Designing a nanobody against a Mesorhizobium DUF6916 protein

A binding site made mostly of beta strands poses a mixed chemical problem. Greasy side chains lie beside charged ones, and exposed backbone groups need hydrogen-bond partners once water is pushed aside. A nanobody faced such a surface on a DUF6916 domain-containing protein from Mesorhizobium.

Target sequence: MISVTDFDRAVGQTFIVETNGKMVALELSAVKHIANSPREDGGFSLLFKGPREMLLPQATYRFVGSELAHDIFIVPVSQDATSYSYEAVFN

Starting nanobody: EVQVVESGGGLVQPGGSLRLSCAASGFPPGYRVFAMGWYRQAPGNQHERVAIIFSDGSTHYPDSVKGRFTISRDNAKNTGYLQMNSLKSEDTAVYYCATVALKGKRPSISYWGQGTQVTVSS

Predicted structure:
């Protein structure tokens, strides 16, 4: 089971996401805790930043970091001049 | 211009070994290779990752090749290697190197080579 503690220490780290025969590097930029969640340890969300060269559509992707690998459902939620932002919610 | 070049493919008998090389060059100043991966594709199939190595030396393999394939890298030369032992006919495919380079924490896409053919046949 994915736990918030797996990601709290990983803020600032880069994960490889595999899609369409490519690797894409995303940065885990934030972990937010969600109050009043039915999850045992409380709900949380992850914010990832990815390159502007490729928009990842809403879907589940394999995220591979140096210490861990997870299948994570992400949704594009915003963009700026240098990056797309994606959110994964575990509530 | 970024270039990724694979070499070392060929014809080998079942049970044999091959060592593939991946040379990556032409990254803009300040970029460092963060990850190198090897993918393979047989006709009619999707790409399968067979190995990935991160800049800290950590590695990941699928069960289909674990114990038989070993990925390594030489950070000074931006070169990666895939040692393939105990090869089986099922390992026949075009093998591609994919490389991700980063400047700091900036998100990035990968660069791919043209592939090198590995054929395992008696």
């Amino acid at each position: 089971m994915i736990s918030v503690t797996d990601f709290d220490r990983a803020v600032g780290q880069t994960f490889i996401v595999e899609t369409n025969g490519k690797m894409v590097a995303l940065e885990l930029s934030a972990v937010k805790h969600i109050a009043n969640s039915p999850r045992e340890d409380g709900g949380f969300s992850l914010l990832f930043k990815g390159p502007r060269e490729m928009l990842l559509p809403q879907a589940t992707y394999r995220f591979v970091g140096s210490e861990l690998a997870h299948d994570i459902f992400i949704v594009p939620v915003s963009q700026d001049a240098t990056s797309y932002s994606y959110e994964a919610v575990f509530n | 211009e970024v270039q990724v070049v694979e070499s070392g493919g060929g014809l080998v008998q079942p049970g044999g070994s091959l060592r593939l090389s991946c040379a990556a060059s032409g990254f803009p100043p300040g970029y460092r290779v963060f990850a190198m991966g090897w993918y393979r594709q047989a006709p009619g199939n999707q790409h399968e990752r067979v190995a990935i190595i991160f800049s800290d030396g950590s590695t990941h393999y699928p069960d289909s090749v674990k114990g038989r394939f070993t990925i390594s890298r030489d950070n000074a030369k931006n070169t990666g290697y895939l040692q393939m032992n105990s090869l089986k006919s099922e390992d026949t495919a075009v093998y591609y190197c994919a490389t991700v380079a980063l400047k700091g924490k900036r998100p990035s896409i990968s660069y791919w080579g043209q592939g090198t053919q590995v054929t395992v046949s008696s």

All structures and binding changes here were computed predictions, and none was measured. Residues are numbered sequentially along each chain, without an antibody numbering scheme.

In the starting model, the nanobody's first binding loop, CDR1, rested on target T14 and I16. CDR2 covered target I16 and V64 through S66, while CDR3 paired with the backbone of target M23 and A25. From the nanobody's framework, Y39 and R49 held target E18. Each design was made from the running best, initially this starting sequence.

1. The predicted outcome of F34L in CDR1 was a large loss of target engagement. The phenylalanine ring had lain against target T14 and I16, whereas leucine reached only T14. Binder L102 also lost its contact with that threonine. Leucine was probably too short to span this patch.

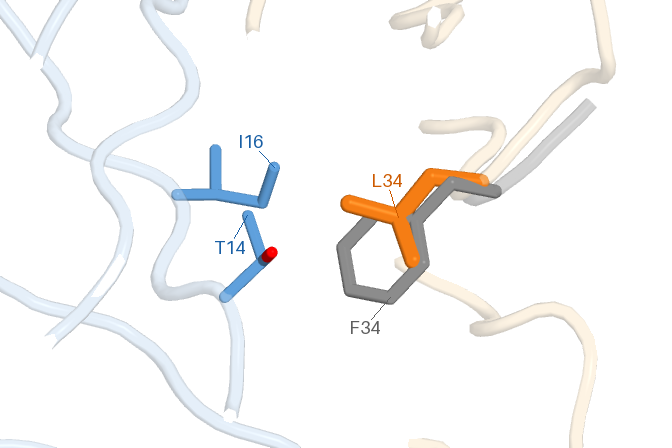
F34L beside target T14 and I16, with the old side chain in gray, the new one in orange and target residues in blue. Dashes in these pictures mark polar contacts in a single prediction; some don't hold up in repeat predictions, and the text doesn't count them.

2. After S110M in CDR3, the binder was predicted to bind far more loosely. Serine had sat against target M23 and hydrogen-bonded to its backbone. The variant could not be placed reliably on the target, so it is only an inference that this exposed backbone suited a polar neighbor better.

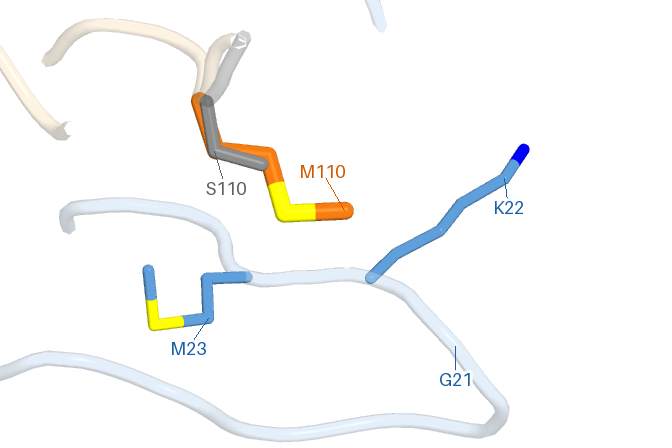
S110M near target G21, K22 and M23.

3. Relative to the running best, S58V in CDR2 with V100S, P107L and S110V in CDR3 was expected to bind far worse. The two serines had hydrogen-bonded to the backbone of target S66 and M23, the valine had covered target I16 and M23, and the proline had rested on target K49 through P51. No dependable binding arrangement emerged, and no substitution could be singled out.

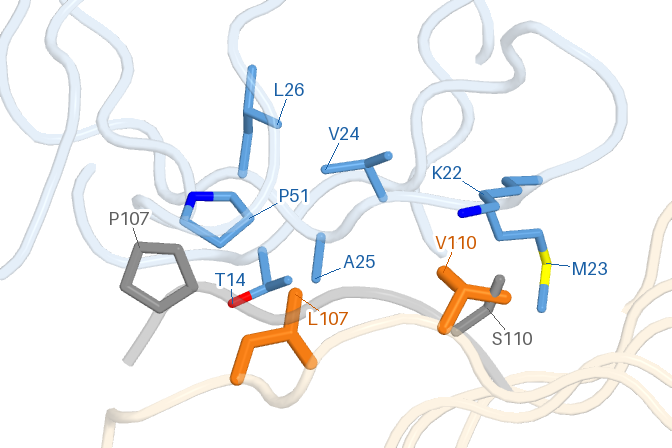
P107L and S110V laid onto the earlier design's pose, near target M23, A25 and P51.

4. Carrying D56Q in CDR2, the modelled complex appeared about as stable as the running best. Aspartate had hydrogen-bonded to target S66, which glutamine only grazed, suggesting that this bond contributed little. The substitution was not kept.

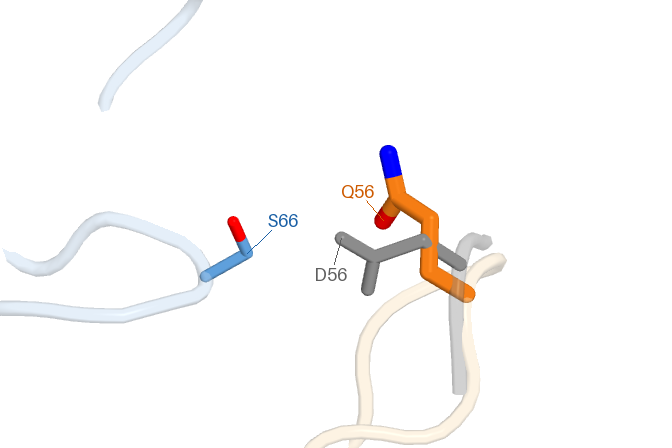
D56Q beside target S66.

5. The computed outcome of F34L, V100I, P107G and I109P was a large loss of engagement. The original CDR1 and CDR3 residues had covered target T14, I16 and M23, along with K49 through P51 and E53. The variant's position was too uncertain to read new contacts. F34L had been damaging alone, though the other substitutions may have contributed.

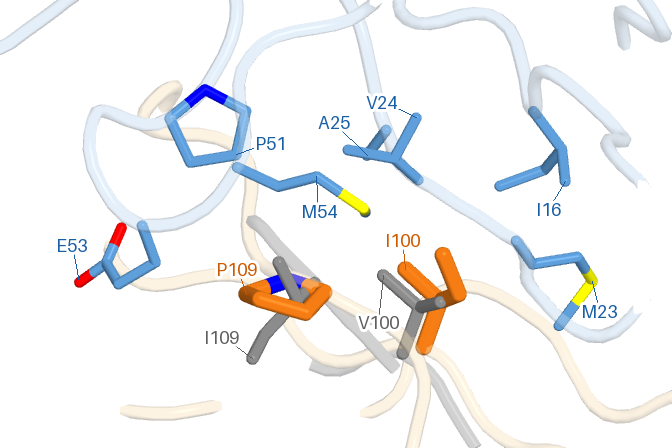
V100I and I109P near target I16, M23, P51 and E53.

6. After T99F in CDR3, the binder was predicted to bind much as before. Threonine had only brushed target M23, and phenylalanine found no lasting contact, so the extra hydrophobic surface apparently went unused. The starting sequence remained the running best.

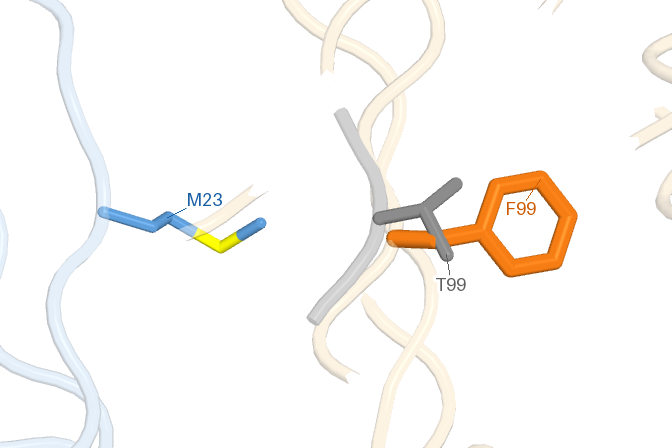
T99F near target M23.

7. Relative to the running best, the CDR3 combination K105S, P107L, S108G and I109F was predicted to bind worse. Serine gave up lysine's hydrogen bond to the target G12 backbone and its contact with target E27. Leucine extended proline's contacts to target L26 and E27, glycine kept the backbone bond to target A25, and phenylalanine stayed on target P51 and E53. Losing the lysine was a plausible cause, though this design did not isolate it.

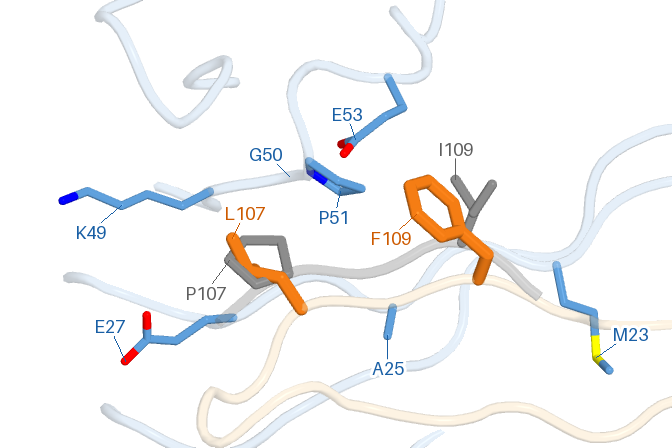
P107L and I109F near target E27, K49, P51 and E53.

8. Carrying F34M, S58L, V100F and K105H, the modelled complex appeared far less stable than the running best. These substitutions altered all three loops, at positions that had met target T14, I16, S66, M23, G12 and E27. With no trustworthy placement of the variant, the contacts could not explain the loss.

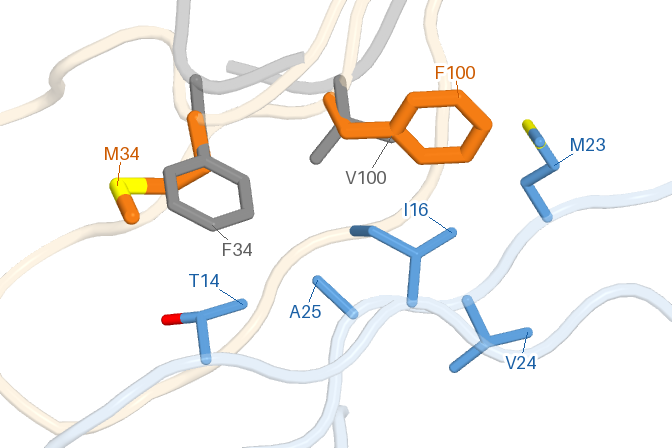
V100F and F34M near target T14, I16 and M23.

9. The predicted outcome of F54L and H60Y in CDR2, with I109P and S110Q in CDR3, was improved engagement. Tyrosine kept histidine's contact with target V64 and reached A69, giving up a hydrogen bond to the target G65 backbone. Glutamine still bonded to the target M23 backbone and also leaned on target K22. Leucine only skimmed target I16, V64 and G65, which phenylalanine had covered, and proline let go of target P51 and E53. These mixed changes did not reveal the source of the gain, and all four substitutions were carried forward.

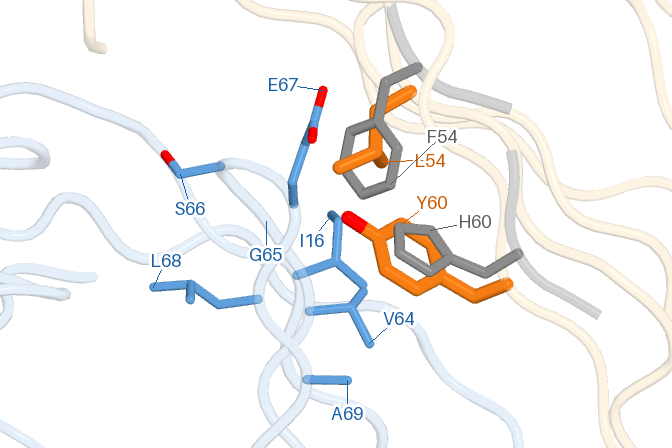
H60Y and F54L near target I16, V64, G65 and A69.

10. After F34S, K105Y, R106N and Q110T, the binder was expected to bind far more loosely. Serine left target I16 and scarcely reached T14. Removing the two CDR3 positive charges broke salt bridges to target E27 and E53, although asparagine found a hydrogen bond to target T82 and threonine kept one to the target M23 backbone. Lost hydrophobic cover and lost charge pairing could both have mattered.

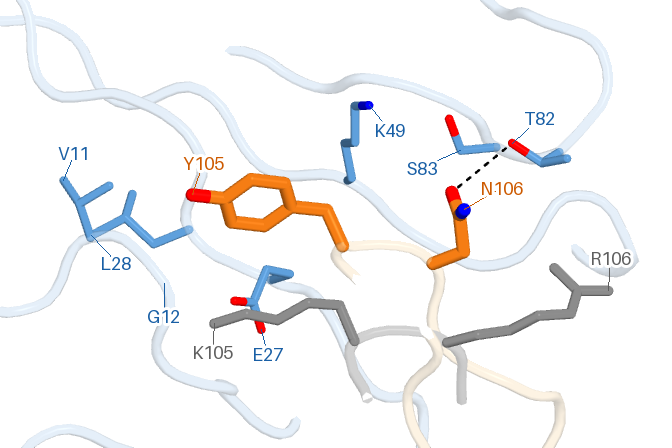
K105Y and R106N near target G12, E27 and T82.

11. Relative to the running best, G37L, L54S, Y60L and V100Y together were predicted to bind far worse. Binder G37 and V100 had lain near target M23, while binder L54 and Y60 had faced the patch around target V64. Larger side chains may have crowded the methionine, but the variant had no reliable pose in which to check this.

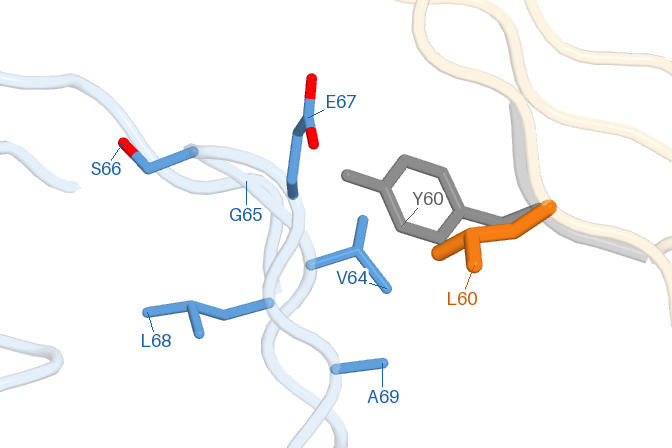
Y60L laid onto the earlier design's pose, beside target V64 through A69.

12. Carrying F34L alone, the modelled complex appeared far less stable than the running best. The ring had still bridged target T14 and I16, and with leucine the binder's placement became uncertain. The same substitution had now been costly in two backgrounds, suggesting that being hydrophobic was not enough here.

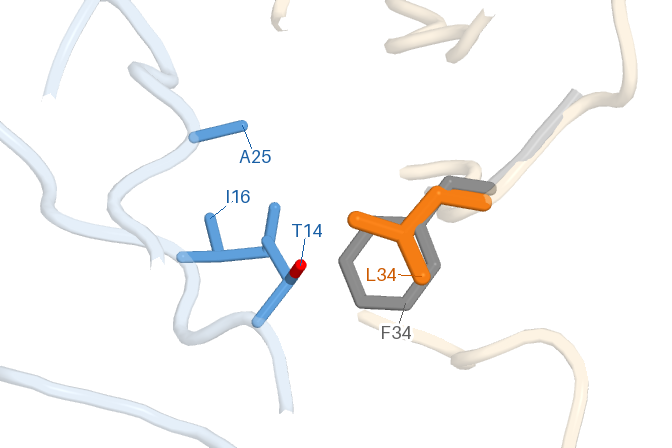
F34L near target T14, I16 and A25.

13. The computed outcome of F34L, L102I, K105S and Q110S was a large loss of engagement. Binder F34 and L102 had shared target T14, the lysine had paired with target E27, and the glutamine had lain along target K22 and M23. New contacts could not be assigned with confidence. Since F34L alone caused a large loss, this design said little about the others.

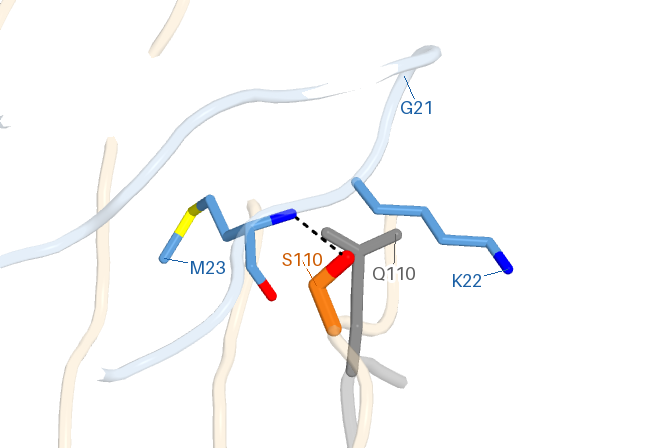
Q110S near target G21, K22 and M23.

14. After L54F, Y60H, L102I and Q110S, the binder was predicted to bind far more loosely. Three of these restored starting residues, recovering phenylalanine's broad contact around target V64 and histidine's bond to the target G65 backbone, but surrendering target A69 and K22. Isoleucine hardly reached target T14, and binder K105 lost its bond to target G12. The effects of the reversions could not be separated from that of L102I.

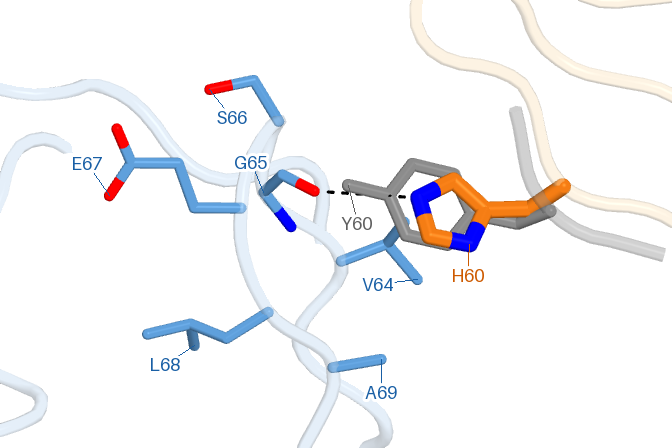
Y60H beside target V64 through A69.

15. Relative to the running best, K105G in CDR3 was expected to bind far worse. Lysine had formed both a hydrogen bond to the target G12 backbone and a salt bridge with target E27, while glycine held on to neither. A long, positively charged side chain apparently suited this spot, although glycine may also have loosened the loop.

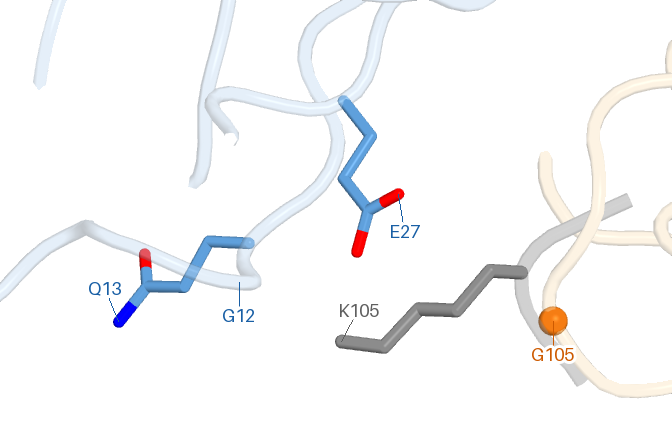
K105G near target G12, Q13 and E27.

16. Carrying Y60D in CDR2, the modelled complex appeared far more stable than the running best. Aspartate kept tyrosine's contacts with target V64 and A69 and added a salt bridge to target R62. That arginine lay close to the binder's own R49, so the negative charge may also have eased repulsion between them. Binder L54 settled onto target I16 and V64 as well. This design became the running best.

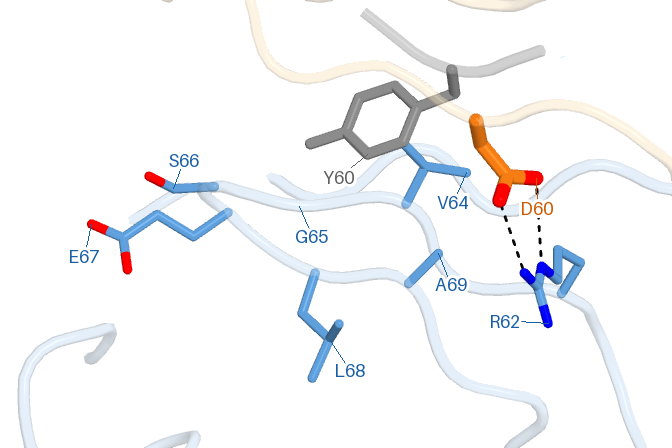
Y60D near target R62, V64 and A69.

17. The predicted outcome of L54F, V100I, L102V and K105S was a large loss of engagement. The three original hydrophobic residues had covered target I16, V64, G65, M23 and T14, and the lysine had held target G12 and E27. The variant yielded no convincing pose. Removing the lysine was a reasonable suspect given K105G, but it was not isolated here.

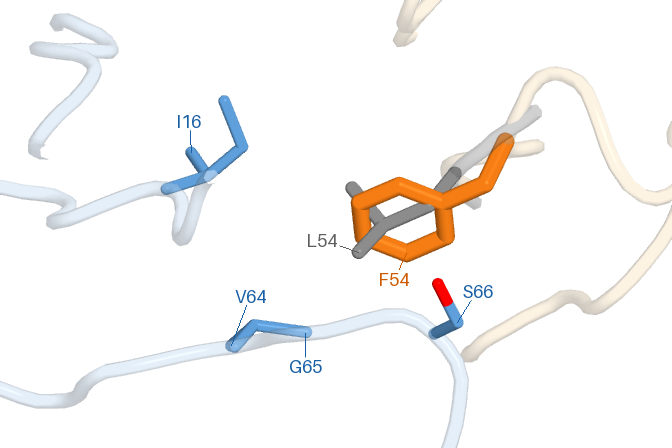
L54F near target I16, V64, G65 and S66.

18. After F34M in CDR1, the binder was predicted to bind about as before. Methionine lay against both target T14 and I16, as phenylalanine had. Its long, flexible side chain presumably supplied the reach that leucine lacked, so an aromatic ring seemed dispensable. The substitution was not kept.

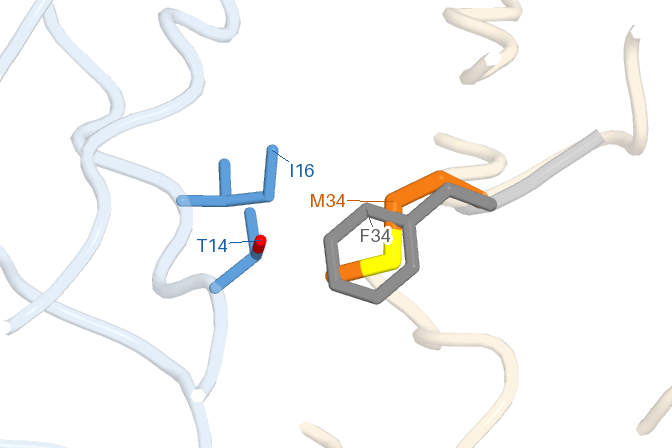
F34M beside target T14 and I16.

The best design overall was design 16, which differed from the start by F54L, H60D, I109P and S110Q. It was predicted to bind far better than the starting nanobody, and its interface was modelled with confidence.

Final nanobody: EVQVVESGGGLVQPGGSLRLSCAASGFPPGYRVFAMGWYRQAPGNQHERVAIILSDGSTDYPDSVKGRFTISRDNAKNTGYLQMNSLKSEDTAVYYCATVALKGKRPSPQYWGQGTQVTVSS

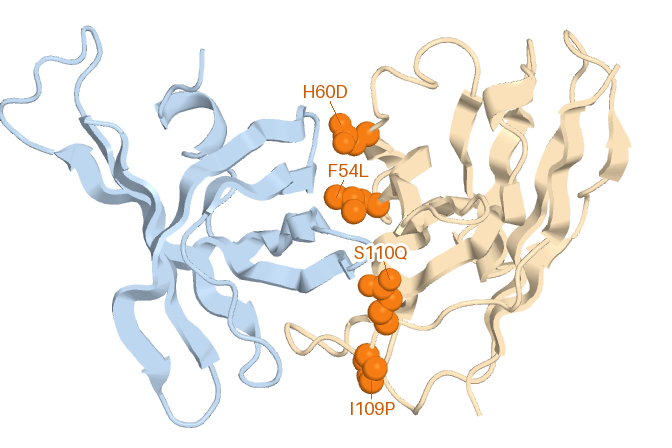
The final complex, with the target in pale blue, the binder in pale orange and side chains that differ from the start as orange spheres.

The predictions favored a binder that covered the target's hydrophobic strand surface and answered the charges around it. The clearest preferences were for phenylalanine or methionine at binder position 34 to span target T14 and I16, aspartate at binder position 60 to pair with target R62, and lysine at binder position 105 to hold target E27 and the G12 backbone.

With less direct support, they favored a polar residue at binder position 110, beside the target M23 backbone. Binder L54, V100 and L102 supplied further hydrophobic cover, and binder Y39 and R49 held target E18, though none of these was tested alone. Single substitutions at binder positions 56 and 99 made little difference. The changes that the predictions most clearly disfavored were leucine at binder position 34, methionine at 110 and removal of the lysine side chain at 105.